The target was an HTH asnC-type domain-containing protein.

Target sequence: MPDEQMANSGGQPATAAGPPPTASAPPSPAARPLDTIDRSILRMLQTDGRASIRSVADRVHVSRANAYARINRLIEDGVIRGFSALIDQERAGQGASAYITLKIVQNSWRTVRKQLTALPGATHIALVSGDFDVLLLVHTKDNRELRELVLTRIQSIPEVLSTRTLLVFEETDLGPEEE

Starting minibinder sequence: QEESEKEEKEDELQYGHRQLYIQLKRSKGGEGKKAKRKILKKIDKLFRKYLDSDDEDEEEELLEEIEELFKEFYEQ

Structure prediction before any mutation:
Amino acid sequence: MPDEQMANSGGQPATAAGPPPTASAPPSPAARPLDTIDRSILRMLQTDGRASIRSVADRVHVSRANAYARINRLIEDGVIRGFSALIDQERAGQGASAYITLKIVQNSWRTVRKQLTALPGATHIALVSGDFDVLLLVHTKDNRELRELVLTRIQSIPEVLSTRTLLVFEETDLGPEEE
Amino acid sequence: QEESEKEEKEDELQYGHRQLYIQLKRSKGGEGKKAKRKILKKIDKLFRKYLDSDDEDEEEELLEEIEELFKEFYEQ
Repeated sequence: MPDEQMANSGGQPATAAGPPPTASAPPSPAARPLDTIDRSILRMLQTDGRASIRSVADRVHVSRANAYARINRLIEDGVIRGFSALIDQERAGQGASAYITLKIVQNSWRTVRKQLTALPGATHIALVSGDFDVLLLVHTKDNRELRELVLTRIQSIPEVLSTRTLLVFEETDLGPEEE
Repeated sequence: QEESEKEEKEDELQYGHRQLYIQLKRSKGGEGKKAKRKILKKIDKLFRKYLDSDDEDEEEELLEEIEELFKEFYEQ
């Protein structure tokens, strides 16, 4: 699989903005840098979100109370956004998938994102650099439903200038690195 | 056997607190959200104290207090 540009492969947003008191939007830099213990906890929880506090504490060599406090802080700071099942989309009845590239009207990302977020079957959305503006991944029941989603929902968005659909023939989900 | 039951209860309370906290962060603002958040923060502090405790009587008292806070949360 070809690497995207280095910025994507290094992929964590490192937005450590200073804390200006902005009135319009909360600038949310990562409030605290993650240390090695935090990173190990994140890896464990990505692999097993139901890992007990006892096993987390033992693995990373801190007290149970410290492990618990770190997990809660990671949730409070938004580093952990939640816990969910990993789903095989095809076995769940979503046998068609596609990457859809979109060109959109300049400065319309927020408007388009809202509409794309509401699409049934949309599983990932990215604002990107390059020849198009947005990359969208969708999973639908079949190719008929996929075509309908593109023609009636995505292409009807006024700020969407063009789309290209890249049908996915095979995909592999890469899990978090274990130990 | 009692150790295994204590560990299961501990895990149940931990998961319950974690899930409610995430759920509350995701919810729209509304009446009672501040009160619910305050209750969850109390549970957090008590559970940390429970995990640090070496005294079985203190641990039992803390678990009872935590359970009452869960009931209070659901009454909001």

All structures and binding effects described here were predicted by computation, and none was measured.

Mutating arginine 48 to aspartate in the binder's second helix was expected to lower affinity for the target. Arg48 had rested against the target's Tyr68 and Ala69, and the variant could not be placed reliably on the target. A short, charged aspartate was probably a poor substitute for arginine's long aliphatic stem. The starting design remained the current lead.

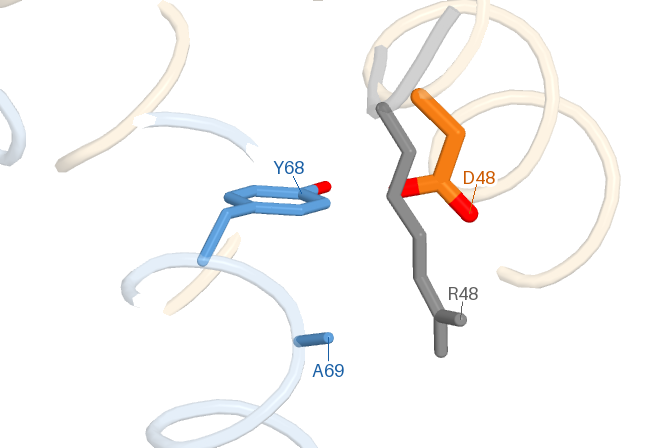
Arginine 48 (gray) to aspartate (orange) in the binder, with target residues Tyr68 and Ala69 in blue. In every panel, a dashed line is a polar contact in that particular model; the text counts only contacts that most of the models share.

The glutamate 10 to lysine variant had a looser predicted grip than the current lead. Glu10, in the binder's first helix, had formed salt bridges with the target's Arg54 and Arg64. With lysine, no convincing complex emerged, plausibly because a positive charge now faced positive partners. The mutation was dropped.

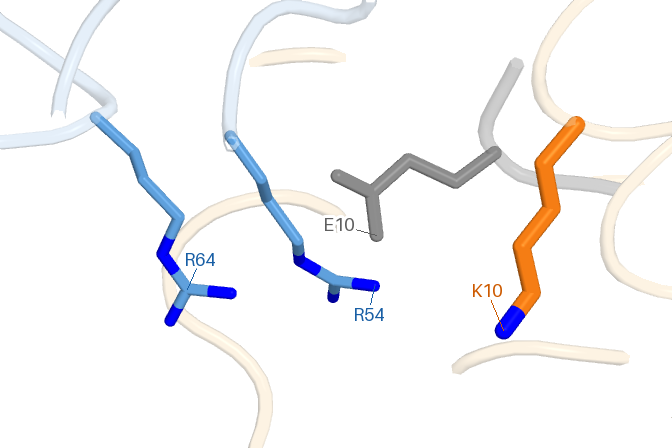
Glutamate 10 to lysine, beside target residues Arg54 and Arg64.

Isoleucine 22 to valine was tried in the first helix, and modelled binding held about steady. Both side chains lay against the target's Ile75, Gly82 and Phe83, suggesting that a slightly smaller branched hydrocarbon could cover this patch. Elsewhere, some polar contacts formed while others broke. The current lead kept its isoleucine.

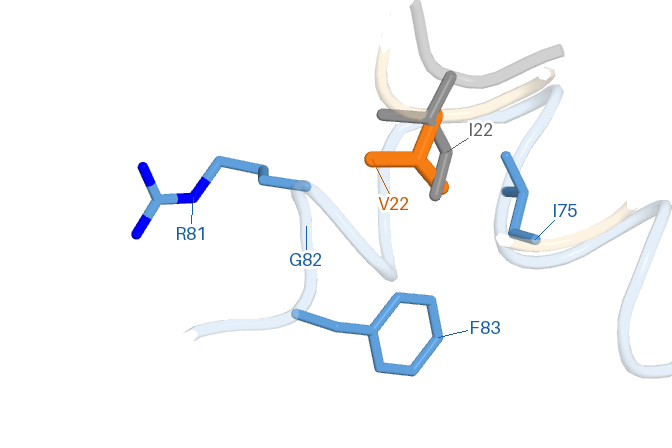
Isoleucine 22 to valine, with target residues Ile75, Arg81, Gly82 and Phe83.

When leucine 51 to phenylalanine was introduced into the second helix, predicted binding improved greatly. Leucine had touched the target's Arg64, Ala65 and Tyr68. Phenylalanine kept these neighbours and also reached the target's Ile53, although a backbone hydrogen bond to Arg64 was lost. The larger ring probably filled this site more completely. The binder also shifted, and among other changes its Glu59 gained a salt bridge to the target's Arg64. This design became the current lead.

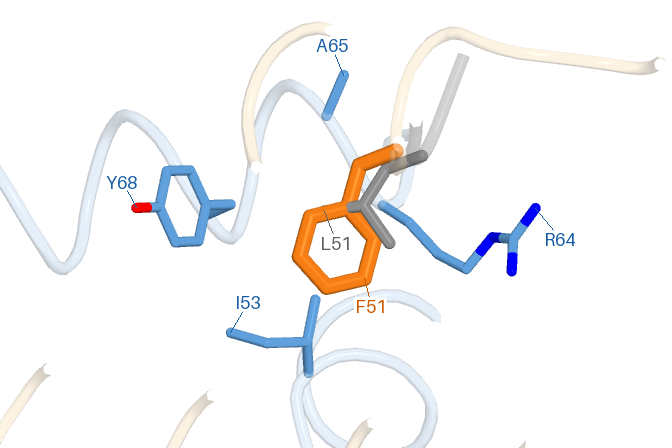
Leucine 51 to phenylalanine, among target residues Ile53, Arg64, Ala65 and Tyr68.

Together, histidine 17 to asparagine in the first helix and alanine 35 to isoleucine in the second were expected to raise affinity. His17 had only grazed the target's Tyr68, whereas Asn17 hydrogen bonded to the target's Asn72, a natural pairing because amides both donate and accept hydrogen bonds. Position 35 had no lasting contact with the target in either form. Asn17 was thus the likelier contributor, but this design alone could not separate the two. Both mutations passed into the current lead.

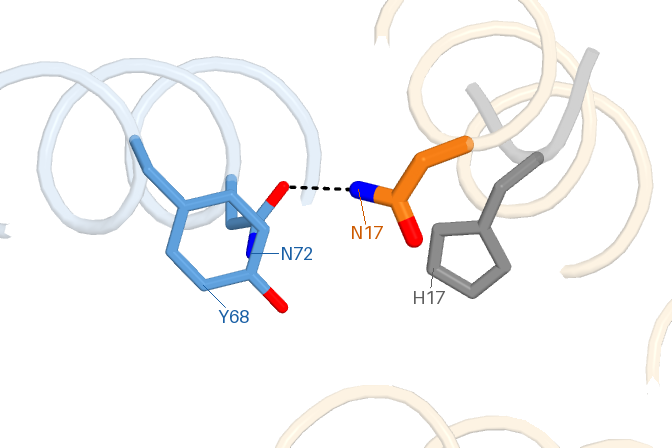
Histidine 17 to asparagine, near target residues Tyr68 and Asn72.

The arginine 18 to alanine variant's computed grip was far looser than before. From the first helix, Arg18 had hydrogen bonded to the target backbone at Gly49 and Ala51 while lying against the target's Ile71, Ile75 and Phe83. Arginine can serve both roles, having a polar tip on a hydrocarbon stem. Alanine's methyl group presumably served neither, and the variant, which had no dependable bound position, was set aside.

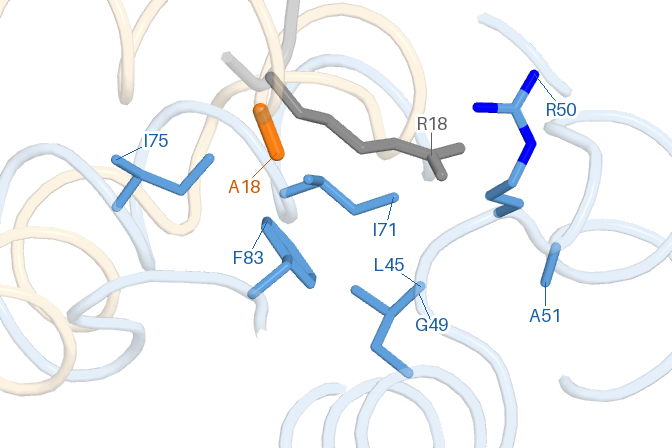
Arginine 18 to alanine, overlaid on the earlier pose, with target residues including Gly49, Ala51, Ile71, Ile75 and Phe83.

Phenylalanine 51 to leucine was tried next, and modelled binding dropped. Leucine still met the target's Arg64, Ala65 and Tyr68 but no longer reached Ile53. This reversal supported the inference that the ring's extra reach mattered, and the current lead retained Phe51.

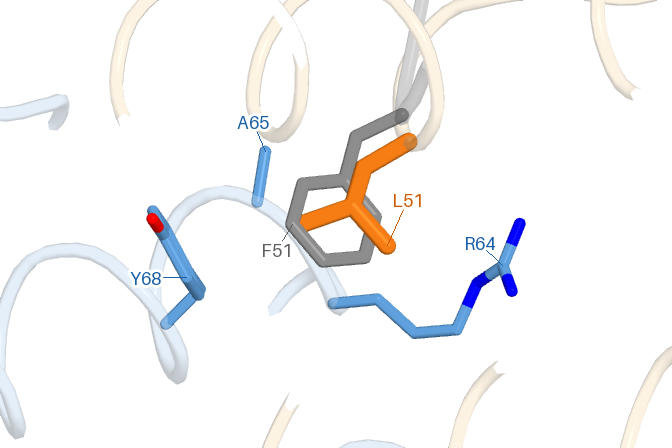
Phenylalanine 51 to leucine, with the earlier binder overlaid on the new pose beside target residues Arg64, Ala65 and Tyr68.

When isoleucine 43 to leucine and phenylalanine 51 to leucine were introduced together in the second helix, predicted binding weakened sharply. Position 51 again lost the target's Ile53, while either residue at position 43 only brushed the target's Tyr68. Since Leu51 alone had cost less, Leu43 appeared to add to the damage, though its own contacts did not show why. Neither mutation was kept.

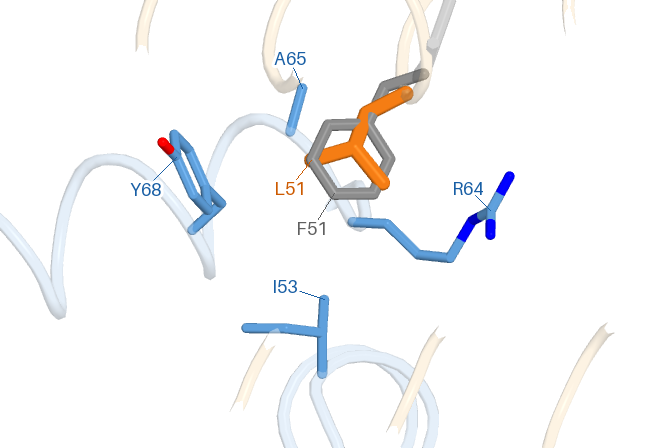
Phenylalanine 51 to leucine, with target residues Ile53, Arg64, Ala65 and Tyr68.

Arginine 18 to valine combined with arginine 26 to tyrosine, both in the first helix, was expected to lower affinity greatly. The arginines had each hydrogen bonded to the backbone of a target loop, Arg18 at Gly49 and Ala51 and Arg26 at Arg81. Valine's side chain cannot form such bonds, and tyrosine differs from arginine in both shape and charge. No trustworthy complex was obtained, and the loss could not be divided between the mutations. The current lead stood.

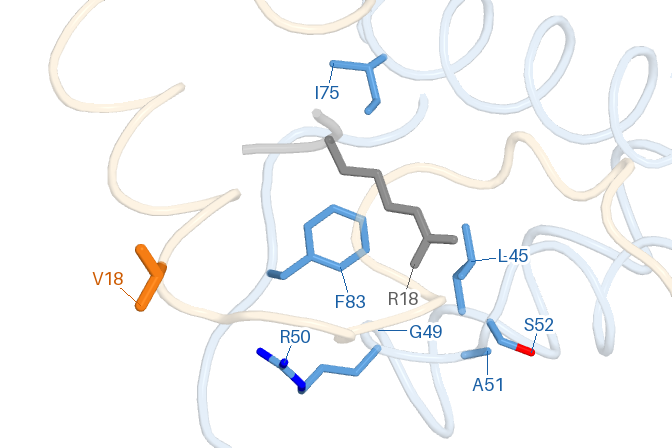
Arginine 18 to valine, overlaid on the earlier pose, with target residues including Gly49, Ala51, Ile75 and Phe83.

The aspartate 11 to glutamate variant's predicted grip was about as tight as before. Asp11, in the first helix, had formed a salt bridge with the target's Arg54, whereas the longer glutamate settled against the target's Ser52. The binder's Gln14 also gained a hydrogen bond to the target backbone at Ile53. Gains and losses apparently balanced, and Asp11 stayed.

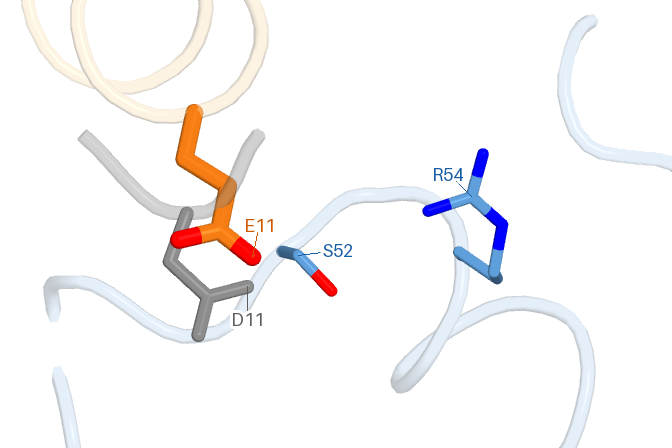
Aspartate 11 to glutamate, beside target residues Ser52 and Arg54.

Glutamate 7 to leucine and arginine 18 to glutamine were tried together in the first helix, and modelled binding fell. Leu7 leaned on the target's Arg54, as Glu7 had. Gln18, however, kept only the contact with the target's Ile75, giving up Ile71, Phe83 and the backbone hydrogen bonds. Glutamine's shorter reach was the more likely cause, although neither mutation was tested alone. Both were discarded.

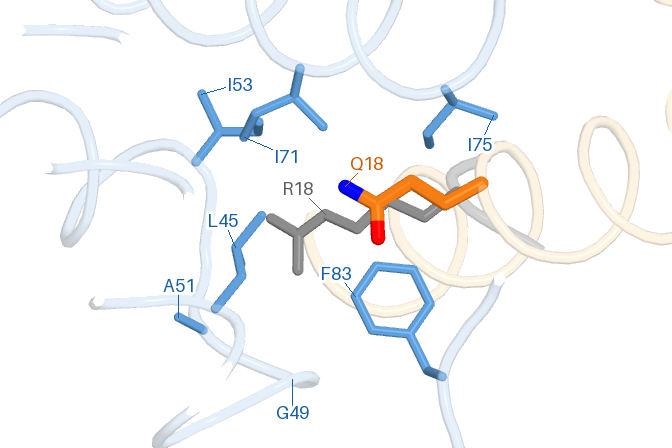
Arginine 18 to glutamine, with target residues including Gly49, Ala51, Ile71, Ile75 and Phe83.

When tyrosine 15 to phenylalanine was introduced into the first helix, predicted binding became much weaker. Tyr15 had lain against the target's Gly49 and Arg50, and without its hydroxyl the binder found no well-defined placement. Tyr15 had hydrogen bonded to the Arg50 backbone in the starting design, hinting that this loop favored a polar ring tip. The current lead showed only packing there, however, so its contacts did not explain so large a loss. Tyrosine was retained.

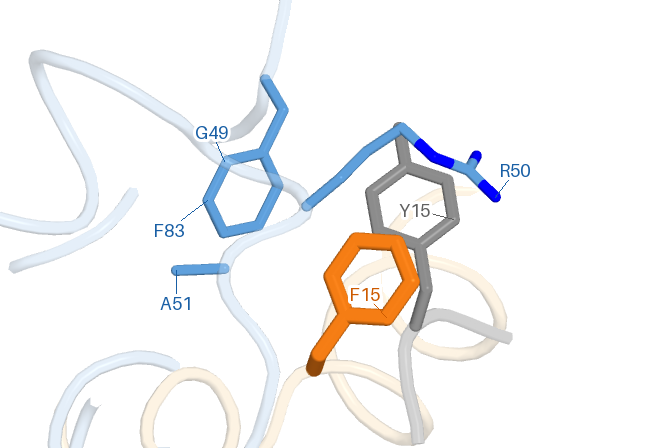
Tyrosine 15 to phenylalanine, overlaid on the earlier pose, with target residues Gly49, Arg50, Ala51 and Phe83.

Arginine 26 to valine, on its own, was expected to reduce affinity severely. Arg26 had reached from the first helix to hydrogen bond with the target backbone at Arg81, which a short, nonpolar side chain cannot do. The variant's bound arrangement was uncertain, suggesting that this bond helped to secure one end of the interface. The current lead was unchanged.

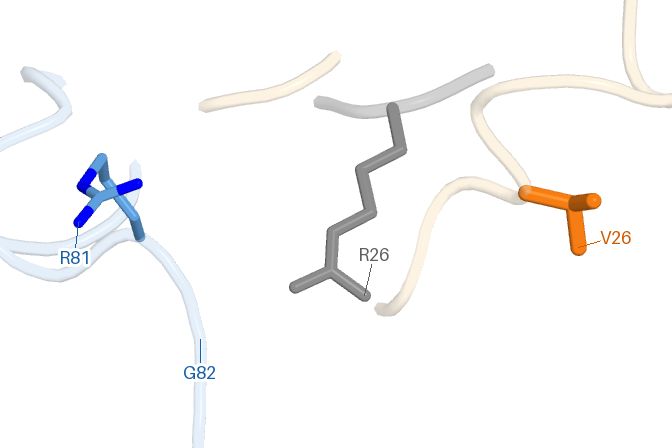
Arginine 26 to valine, overlaid on the earlier pose, with target residues Arg81 and Gly82.

The phenylalanine 51 to alanine variant had a far looser computed grip. Alanine touched the target's Arg64 and made a backbone hydrogen bond to it, but lost Ile53, Ala65 and Tyr68. Salt bridges from the binder's Glu10 and Asp11 also disappeared. The order at this position was phenylalanine, then leucine, then alanine, consistent with a site that rewarded nonpolar bulk. Phe51 stayed.

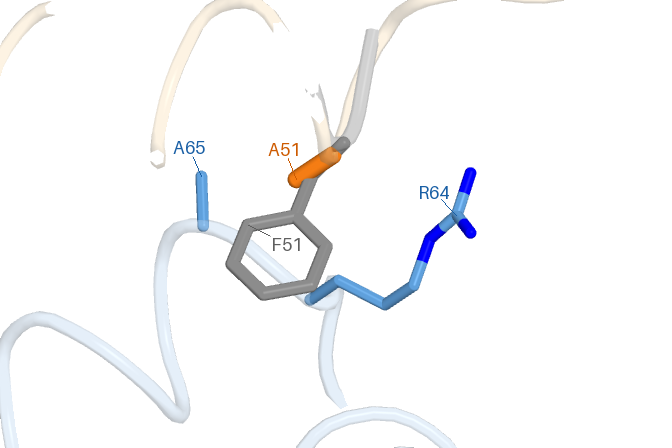
Phenylalanine 51 to alanine, with the earlier binder overlaid on the new pose beside target residues Arg64 and Ala65.

Glutamine 19 to leucine was tried in the first helix, and modelled binding rose. Both residues made only glancing contact with the target's Phe83, while elsewhere the binder's Glu10 gained a contact with the target's Ile53. Leucine may have suited the aromatic neighbour or steadied the helix, but the contacts offered no clear explanation. This design became the current lead.

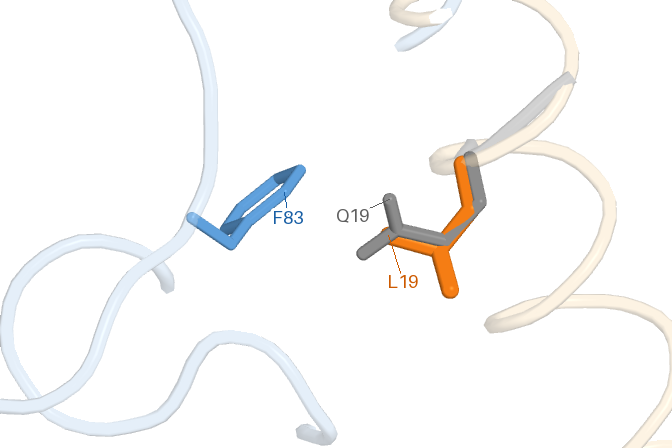
Glutamine 19 to leucine, near target residue Phe83.

When asparagine 17 to histidine was introduced, predicted binding weakened greatly. The hydrogen bond to the target's Asn72 gave way to a faint contact with its Tyr68. The binder's Tyr15 and Arg18 also lost their respective contacts with the target's Gly49 and Ile71, so the bulkier ring may have unsettled its neighbours. Because the binder's Ile35 remained, this reversal isolated position 17 and supported the value of asparagine, which was kept.

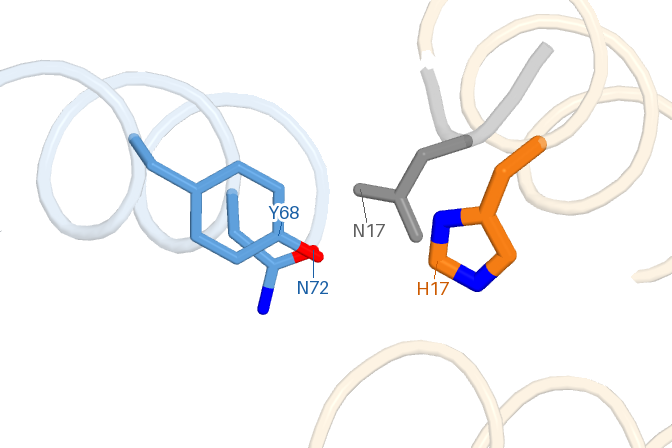
Asparagine 17 to histidine, near target residues Tyr68 and Asn72.

The best design overall carried histidine 17 to asparagine, glutamine 19 to leucine, alanine 35 to isoleucine and leucine 51 to phenylalanine. It was predicted to bind far better than the starting design, and its interface was modelled with confidence.

Final sequence: QEESEKEEKEDELQYGNRLLYIQLKRSKGGEGKKIKRKILKKIDKLFRKYFDSDDEDEEEELLEEIEELFKEFYEQ

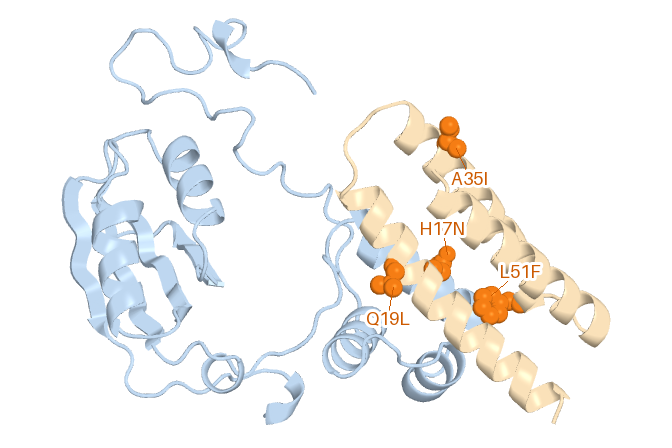
The final complex, with the target in pale blue, the binder in pale orange and the mutated side chains as orange spheres.

Against this target, the predictions favor a binder whose first helix hydrogen bonds to the backbone of the target's loops while covering the nonpolar patch around its Ile75 and Phe83. That means arginine at binder positions 18 and 26, tyrosine at 15, and a branched hydrophobic residue at 22, where isoleucine and valine served about equally. They also favor asparagine at 17 to pair with the target's Asn72, glutamate at 10 facing the target's Arg54 and Arg64, and, for less clear reasons, leucine at 19. Either acidic residue suited position 11. On the second helix, they favor phenylalanine at 51, large enough to span the target's Ile53, Arg64, Ala65 and Tyr68, while any benefit from the binder's Ile35 remained unproven.

The predictions argue against shortening the binder's Arg18 or Arg26, removing the hydroxyl of Tyr15, shrinking Phe51, placing histidine at 17, and reversing the charge at 10 or 48. Leucine at 43 also looked unfavorable, although it was tested only alongside leucine at 51.